User: The target is the UPF0434 protein RPB_0294 from Rhodopseudomonas palustris: MTTPPERPETSVDRKLLEILVCPVTKGPLEFDAARQELISRGAKLAYPIRDGIPIMLPEEARKLG

The starting design is an 81-residue helical minibinder: SLSKRIAKRLLKEIKALVEEFDRSSGSKERRRIEEKIEAKSKELVEYDPEIGNFMLRGLEKKGMKGVKSVLQIVESVLLKQ

Modelled complex:
């Protein structure tokens, strides 16, 4: 038996997180729940997750320093 | 499966519409293209509800950025499968 997600329709699907890759490097992504971001260390980009939707577009990503 | 093949076809059609949108320059033409994407996404719900509803939310919440991002995500998934 499963419970509903803590955040309803805005939650990121966990299965999706397991298979997503960076569109720039095709490398792995790290999920930052506190910031609601998917971090690509290879591209030095953090892709925002907004309303449960990962915005996997480099032009929308936060640049890492 | 047949549903998965139909869903892949609809996704390719949506991708083609996104490319057409990027080539367009008029607000009337762009709105028409967005309406076509919405219609195809609703059709997609019947064959893959998770992806179809994800596309509709992306379009609703983030417009064409949402559609492009969902397409990127789905291509990652479908290529791995």
């Amino acid at each position: 038996m499963t419970t509903p997600p803590e955040r309803p329709e805005t939650s990121v699907d966990r299965k999706l997180l397991e298979i997503l890759v960076c569109p720039v490097t095709k490398g792995p992504l790290e999920f930052d729940a506190a910031r609601q971001e998917l971090i690509s260390r290879g591209a030095k980009l953090a892709y925002p997750i907004r309303d449960g939707i990962p915005i996997m577009l480099p032009e929308e990503a936060r640049k890492l320093g | 499966s047949l549903s998965k093949r139909i869903a892949k076809r609809l996704l390719k059609e949506i991708k083609a519409l996104v490319e057409e949108f990027d080539r367009s320059s008029g607000s009337k033409e762009r709105r028409r293209i967005e309406e076509k994407i919405e219609a195809k996404s609703k059709e997609l719900v019947e064959y893959d509800p998770e992806i179809g509803n994800f596309m509709l939310r992306g379009l609703e919440k983030k417009g064409m950025k949402g559609v492009k991002s969902v397409l990127q995500i789905v291509e990652s998934v479908l290529l791995k499968q």

What is the site like?

Advisor: It is largely hydrophobic. The target's helical Leu16 and Ile19 join loop residues Leu20, Val21, Pro23 and the stretch from Ile53 to Leu57, with charges from Glu18, Arg50, Asp51 and Glu60. The starting binder has no reliable pose on the target. All structures and outcomes here are predictions, with no experimental measurements behind them.

User: Would p.Ser69Leu in the binder be expected to make binding worse or better?

Advisor: Worse, by prediction, so the starting design remains the incumbent. A small hydroxyl side chain on helix 4 becomes a larger, greasy one. Neither design docks convincingly, so contacts cannot explain the difference.

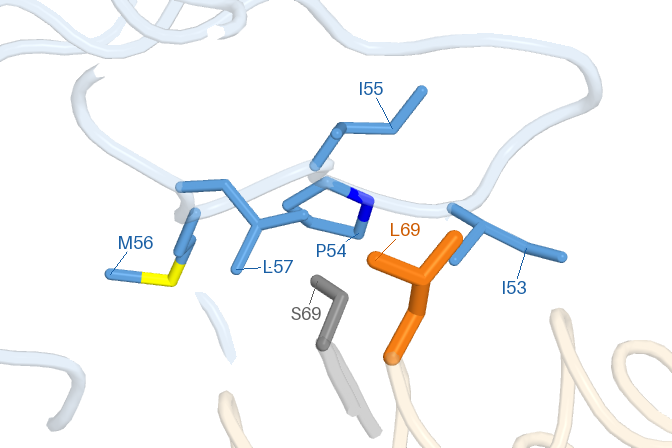
The p.Ser69Leu edit, with the old side chain gray, the new one orange and target residues Ile53 to Leu57 blue. Dashes in these pictures mark polar contacts in a single prediction; a bond that most other predictions lack is treated as absent in the text.

User: Verdict on p.Glu50Tyr with p.Lys65Asn?

Advisor: Predicted to be detrimental, and neither edit is kept. The variant removes a negative charge from helix 3 and a positive one from helix 4, but there is still no dependable interface to interpret.

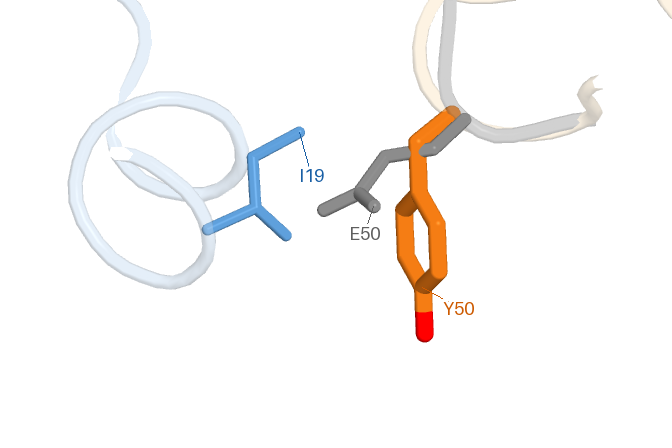
The p.Glu50Tyr edit with target Ile19, the old binder laid onto the new pose.

User: Tag the variant carrying p.Lys62Gln and p.Ser76Phe: better, worse or tie.

Advisor: Better in the prediction, and it becomes the incumbent. A well-defined pose appears. On helix 3, Gln62 rests against target Arg50 and Ile55 and hydrogen-bonds to Asp51. On helix 4, Phe76 covers target Val21, Pro23 and Lys26. Removing a positive charge near Arg50 and adding hydrophobic surface could each help, but their effects cannot be separated.

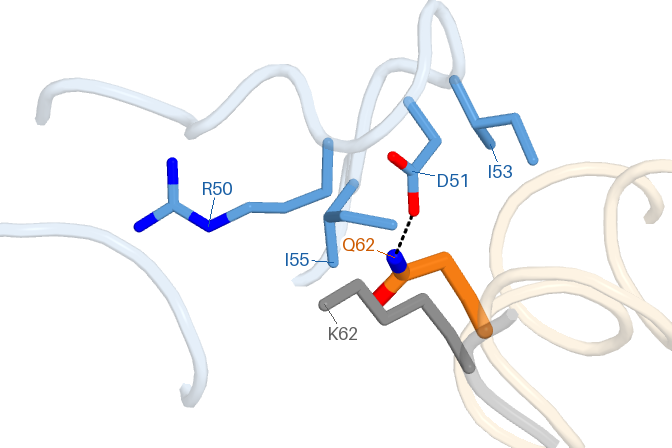
The p.Lys62Gln edit with target Arg50, Asp51, Ile53 and Ile55.

User: Does p.Ile73Met make this a weaker binder?

Advisor: Yes, it is predicted to be far weaker, and the incumbent stays. Ile73 on helix 4 nestles among target Leu16, Leu20, Pro54 and Met56, whereas the methionine variant has no trustworthy pose. Both residues are hydrophobic, which suggests that shape matters in this patch.

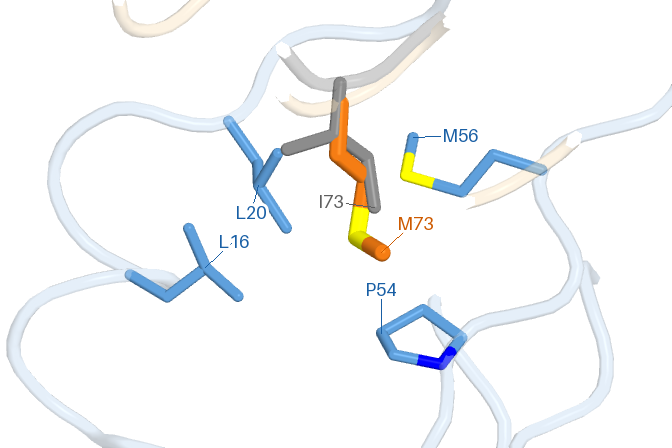
The p.Ile73Met edit with target Leu16, Leu20, Pro54 and Met56.

User: Hypothetically, would p.Gln62Trp make binding worse or better?

Advisor: Far worse in the model, so Gln62 stays. The pose becomes uncertain. A bulky indole probably cannot fit beside target Arg50 and Ile55 while reproducing glutamine's hydrogen bond to Asp51.

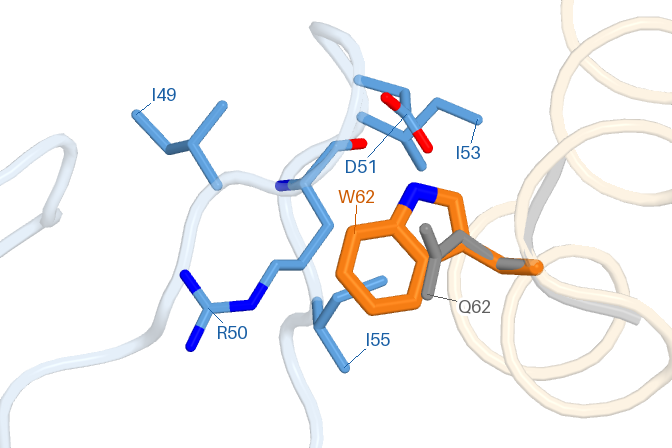
The p.Gln62Trp edit with target Arg50, Asp51 and Ile55, the variant laid onto the earlier design's pose.

User: What is the verdict on p.Lys68Met?

Advisor: Detrimental, as computed, and it is dropped. Lys68 on helix 4 leans on target Leu57, but methionine finds no lasting contact. Binder Lys65 takes up Leu57, while binder Phe54 loses target Leu16 and binder Phe76 loses target Pro23. The effect thus seems to spread beyond the edited position.

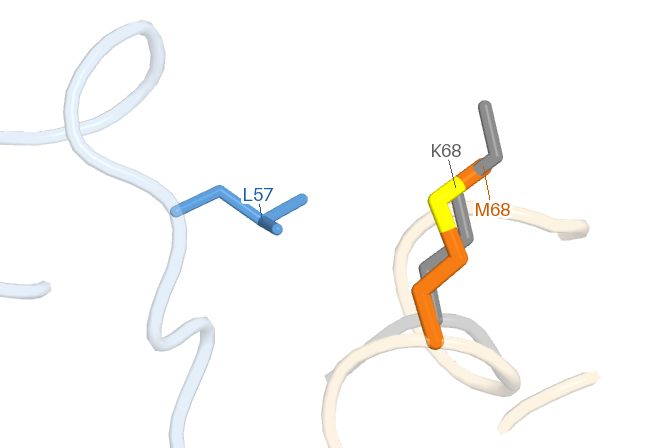
The p.Lys68Met edit with target Leu57.

User: Better, worse or tie for p.Phe76Val?

Advisor: Better, by prediction, and Val76 enters the incumbent. Phenylalanine reaches target Val21, Pro23 and Lys26, while valine touches only Val21. The lost contacts do not explain the gain, though a smaller side chain may sit more easily against this loop.

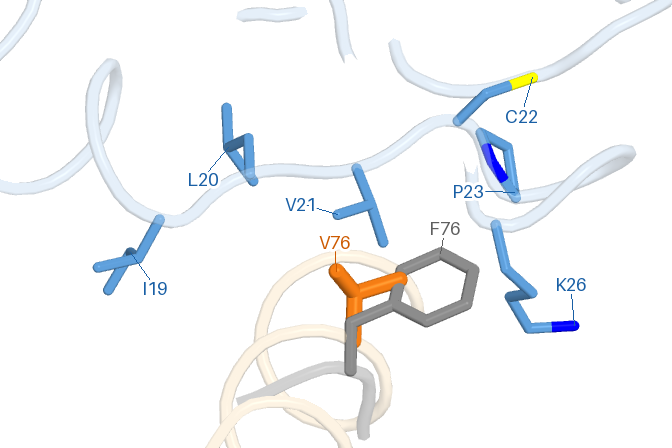
The p.Phe76Val edit with target Val21, Pro23 and Lys26.

User: Do p.Gln62His and p.Ile73Val together weaken binding?

Advisor: Yes, predicted binding is far weaker, and both are discarded. No reliable pose remains. Histidine may miss Gln62's hydrogen bond to target Asp51, and valine may underfill Ile73's place against target Leu20, Pro54 and Met56. Either edit could be responsible.

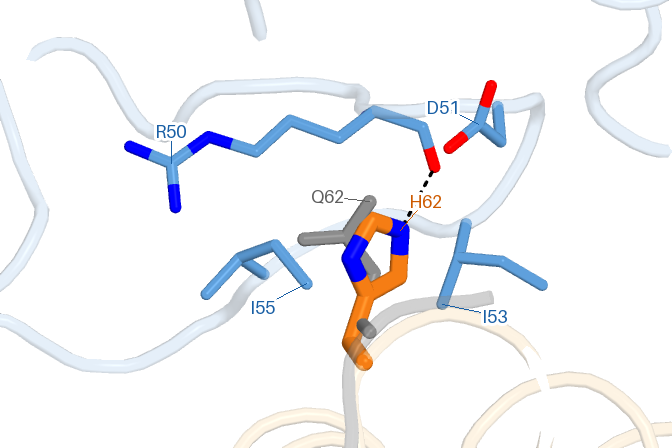
The p.Gln62His edit with target Arg50, Asp51, Ile53 and Ile55.

User: Would p.Val77Met make the binder worse or better?

Advisor: Neither: the prediction is about the same, so Val77 stays. Both side chains touch target Ile19 from helix 4, and the longer methionine finds no new partner. Binder Phe54 also loses contact with target Pro54, at no evident net cost.

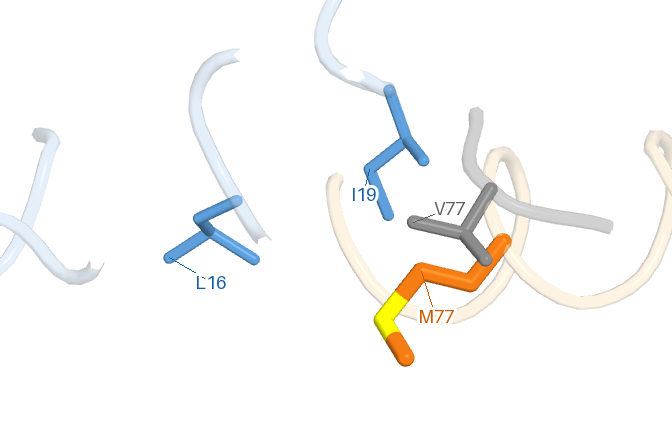
The p.Val77Met edit with target Leu16 and Ile19.

User: Verdict on p.Arg57Met plus p.Lys68Ile?

Advisor: Strongly detrimental in the model, leaving the incumbent unchanged. Arg57 on helix 3 lies against target Ile53, and binder Lys68 against target Leu57; with both replaced, the binder cannot be placed with confidence. Long charged side chains can pack through their carbon stems, so a hydrophobic replacement need not suit a hydrophobic neighbor better.

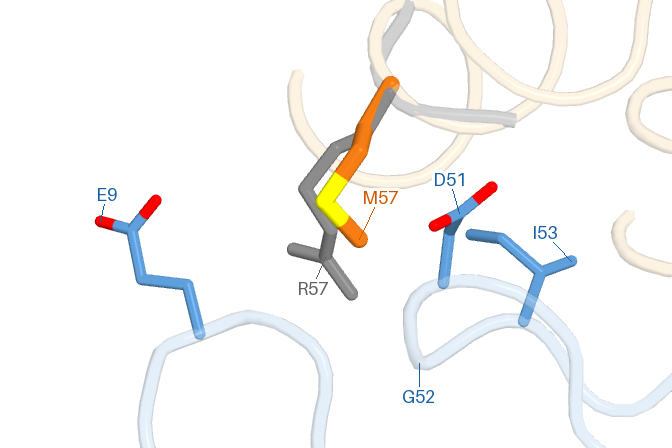
The p.Arg57Met edit with target Glu9, Asp51, Gly52 and Ile53.

User: How would you tag p.Glu50Arg with p.Ser69Ile: better, worse or tie?

Advisor: Worse, by a large predicted margin, and neither is kept. The variant has no settled pose. In the incumbent, binder Glu50 has no persistent target contact, while Ser69 touches target Ile55 and hydrogen-bonds to the backbone of Pro54 and Met56. Isoleucine's side chain cannot make those bonds and needs more room, making it the likelier culprit, though it is not tested alone.

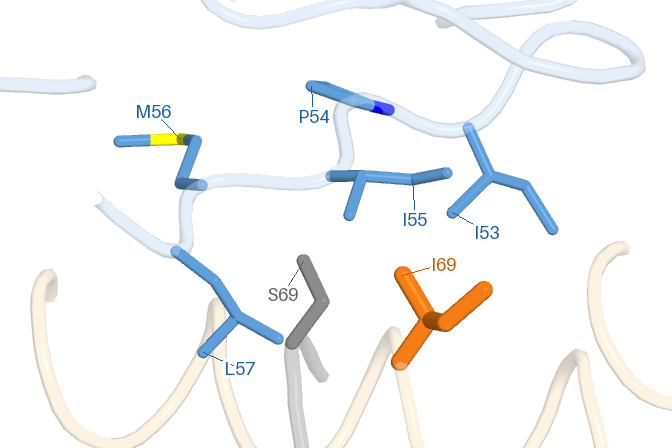
The p.Ser69Ile edit with target Pro54, Ile55 and Met56.

User: Is the binder weaker with p.Lys65Ala, p.Ile73Lys and p.Leu79Met?

Advisor: Yes, far weaker as modelled, so the incumbent holds. These helix 4 edits leave the pose undefined. They remove Lys65's salt bridge to target Glu60, put a charge where Ile73 meets target Leu20, Pro54 and Met56, and replace Leu79, which only grazes target Lys26. Burying lysine is plausibly the greatest cost, but the edits are confounded.

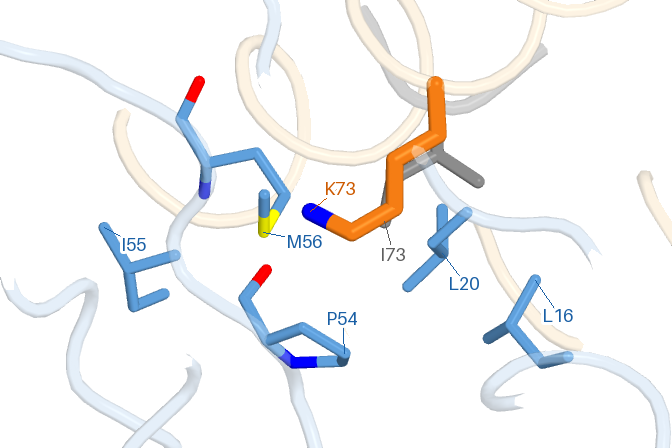
The p.Ile73Lys edit with target Leu16, Leu20, Pro54 and Met56, the variant laid onto the earlier design's pose.

User: Hypothetically, would p.Lys4Ser, p.Arg57Tyr and p.Val76Gln make binding worse or better?

Advisor: Better, by prediction, and all three carry forward. Tyr57 keeps the contact with target Ile53, adds packing against Asp51 and hydrogen-bonds to its backbone. Gln76 lies against target Leu20 and Val21 and bonds to the Val21 backbone. Position 4 on helix 1 has no stable target contact either way.

Elsewhere, binder Ile73 gains target Leu16, binder Phe54 loses target Leu16 and Pro54, and binder Gln62 loses target Ile55. Loops often leave backbone groups available for pairing, so the new hydrogen bonds are a plausible reason, though no single edit can take the credit.

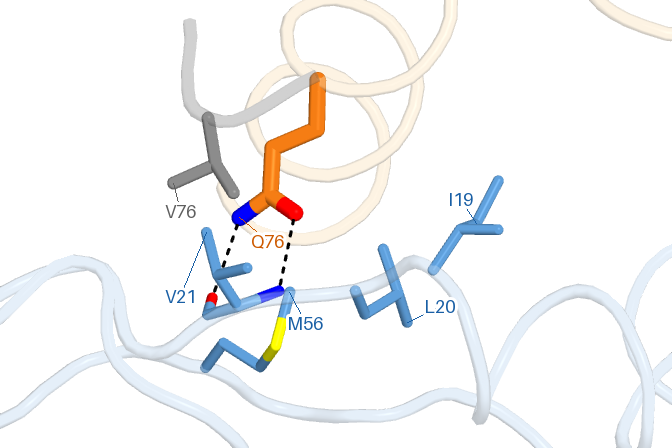
The p.Val76Gln edit with target Ile19, Leu20, Val21 and Met56.

User: Your verdict on p.Gln72Ile with p.Lys80Arg?

Advisor: Predicted to be beneficial, and this variant becomes the incumbent. Both helix 4 positions keep their partners: target Met56 for position 72 and target Ile19 for position 80. Binder Gln62 regains target Ile55, binder Ser69 gains a hydrogen bond to the target's Met56 backbone, and binder Ile73 gains packing on that methionine. Isoleucine may suit Met56 better and help seat the helix, although arginine could contribute too.

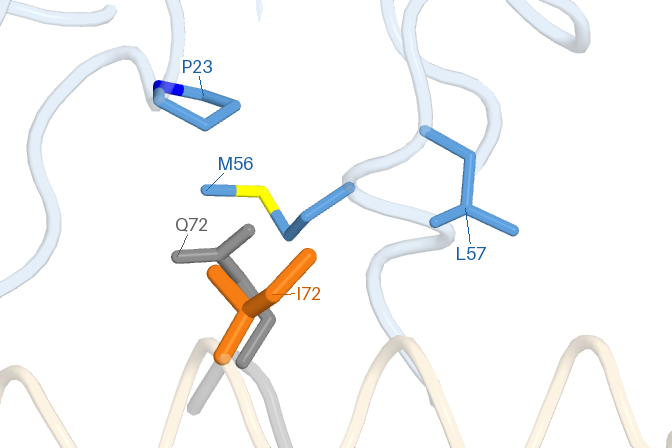
The p.Gln72Ile edit with target Pro23, Met56 and Leu57.

User: Tag p.Gln76Tyr as better, worse or tie.

Advisor: Worse in the prediction, so Gln76 remains. Tyrosine also touches target Leu20 and Val21 and bonds to the Val21 backbone, so the contacts do not explain the drop. Together with valine's advantage over phenylalanine, it hints that aromatic bulk is less suitable here.

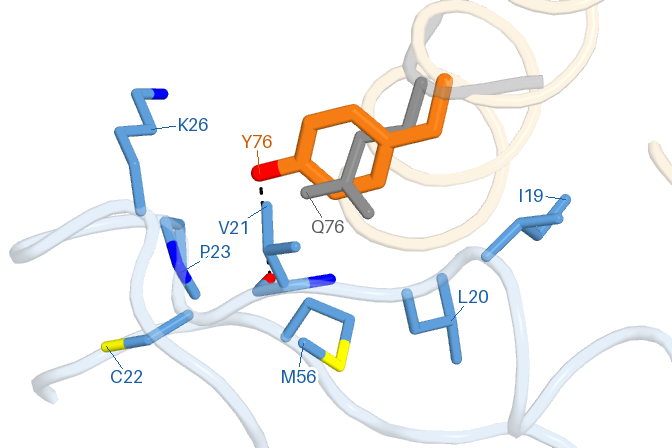
The p.Gln76Tyr edit with target Leu20, Val21, Pro23 and Lys26.

User: Do p.Lys61Phe, p.Lys68Gln and p.Ser69Asp make a weaker binder?

Advisor: Yes, a far weaker one by prediction, and none is adopted. The binder moves on the target. Position 61 on helix 3 trades target Asp51 for Pro23 and Lys26, position 68 lets go of target Leu57, and position 69 leaves target Ile55 and Met56 for Ile19. Binder Tyr57 loses target Asp51 and Ile53, while binder Phe54 picks up Ile53. Aspartate may be poorly tolerated where serine meets the backbone, but any of these edits could drive the shift.

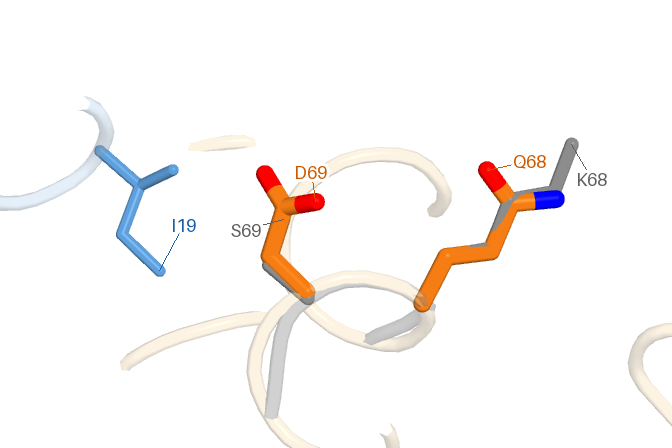
The p.Ser69Asp and p.Lys68Gln edits with target Ile19, the old binder laid onto the new pose.

User: Would binding be worse or better with p.Gln62Ile, p.Lys65Leu and p.Ile73Met?

Advisor: Far worse, as computed, and the incumbent stands. Ile62 touches target Arg50, Ile53 and Ile55 but lacks the hydrogen bond to Asp51. Leu65 still meets target Glu60, without the salt bridge or the Leu57 contact. Met73 keeps target Leu20 and Pro54 but loses Leu16 and Met56. Binder Ser69 also loses its backbone bond, although binder Ile72 gains target Leu57. Since p.Ile73Met is very damaging alone in an earlier variant, the cost of the other edits is unclear.

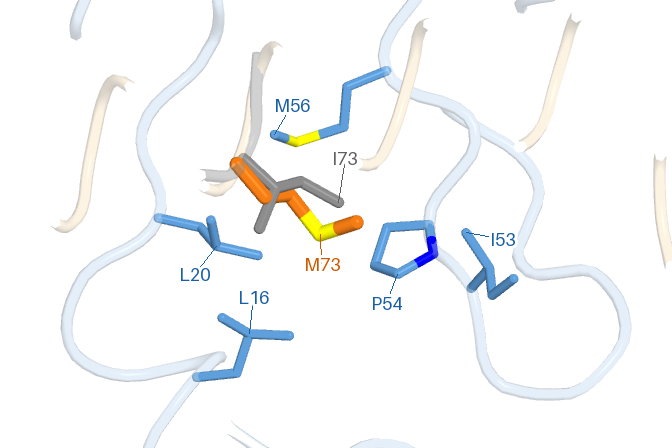
The p.Ile73Met edit with target Leu16, Leu20, Ile53, Pro54 and Met56.

User: Verdict on p.Tyr57Phe with p.Lys65Thr?

Advisor: Roughly neutral in the model, so the incumbent is retained. Phe57 loses the backbone hydrogen bond but still lies against target Asp51 and Ile53, and adds Pro4. Thr65 touches target Ile55 and Glu60, giving up the salt bridge and the Leu57 contact but also removing a positive charge near target Arg50. Binder Gln62 loses target Ile55, and binder Ile73 loses target Met56. Gains and losses may cancel, or those polar bonds may matter little.

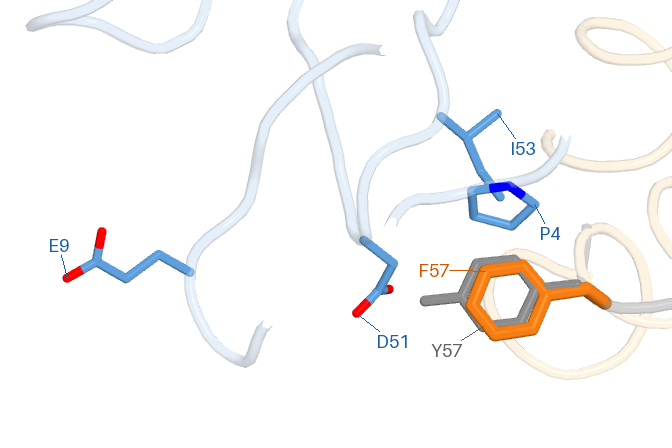
The p.Tyr57Phe edit with target Pro4, Glu9, Asp51 and Ile53.

User: Which design is best overall?

Advisor: The incumbent carrying p.Lys4Ser, p.Arg57Tyr, p.Lys62Gln, p.Gln72Ile, p.Ser76Gln and p.Lys80Arg. It is predicted to bind far better than the start, with a confidently modelled interface.

Its sequence is: SLSSRIAKRLLKEIKALVEEFDRSSGSKERRRIEEKIEAKSKELVEYDPEIGNFMLYGLEKQGMKGVKSVLIIVEQVLLRQ

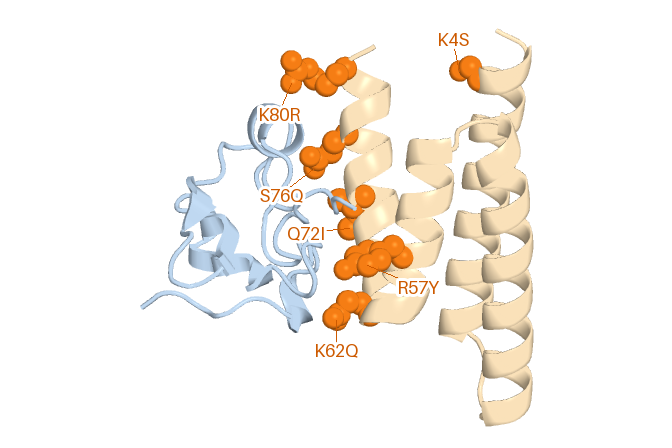
The whole final complex, with the target pale blue, the binder pale orange and side chains that differ from the start as orange spheres.

User: What does this target want from a binder?

Advisor: The predictions favor a closely fitted hydrophobic center on helix 4. Binder Ile73 sits among target Leu16, Leu20, Pro54 and Met56, with binder Ile72 also against Met56 and a small serine at 69 bonding to the target backbone.

Around that center, they favor side chains that both pack and hydrogen-bond: glutamine at 62 for target Asp51, and glutamine at 76 for the target's Val21 backbone. An aromatic ring at 57 suits target Asp51 and Ile53, lysine at 68 rests on target Leu57, and arginine at 80 meets target Ile19. Several of these preferences rest on combined edits, and the binder's Tyr57 hydroxyl and Lys65 salt bridge appear dispensable when replaced together.

The predictions argue against reshaping or charging position 73, enlarging 69, putting a bulky ring at 62, choosing an aromatic over glutamine at 76, or swapping Lys68 for a hydrophobic residue. Although the site is greasy, they reward fit more consistently than added hydrophobicity.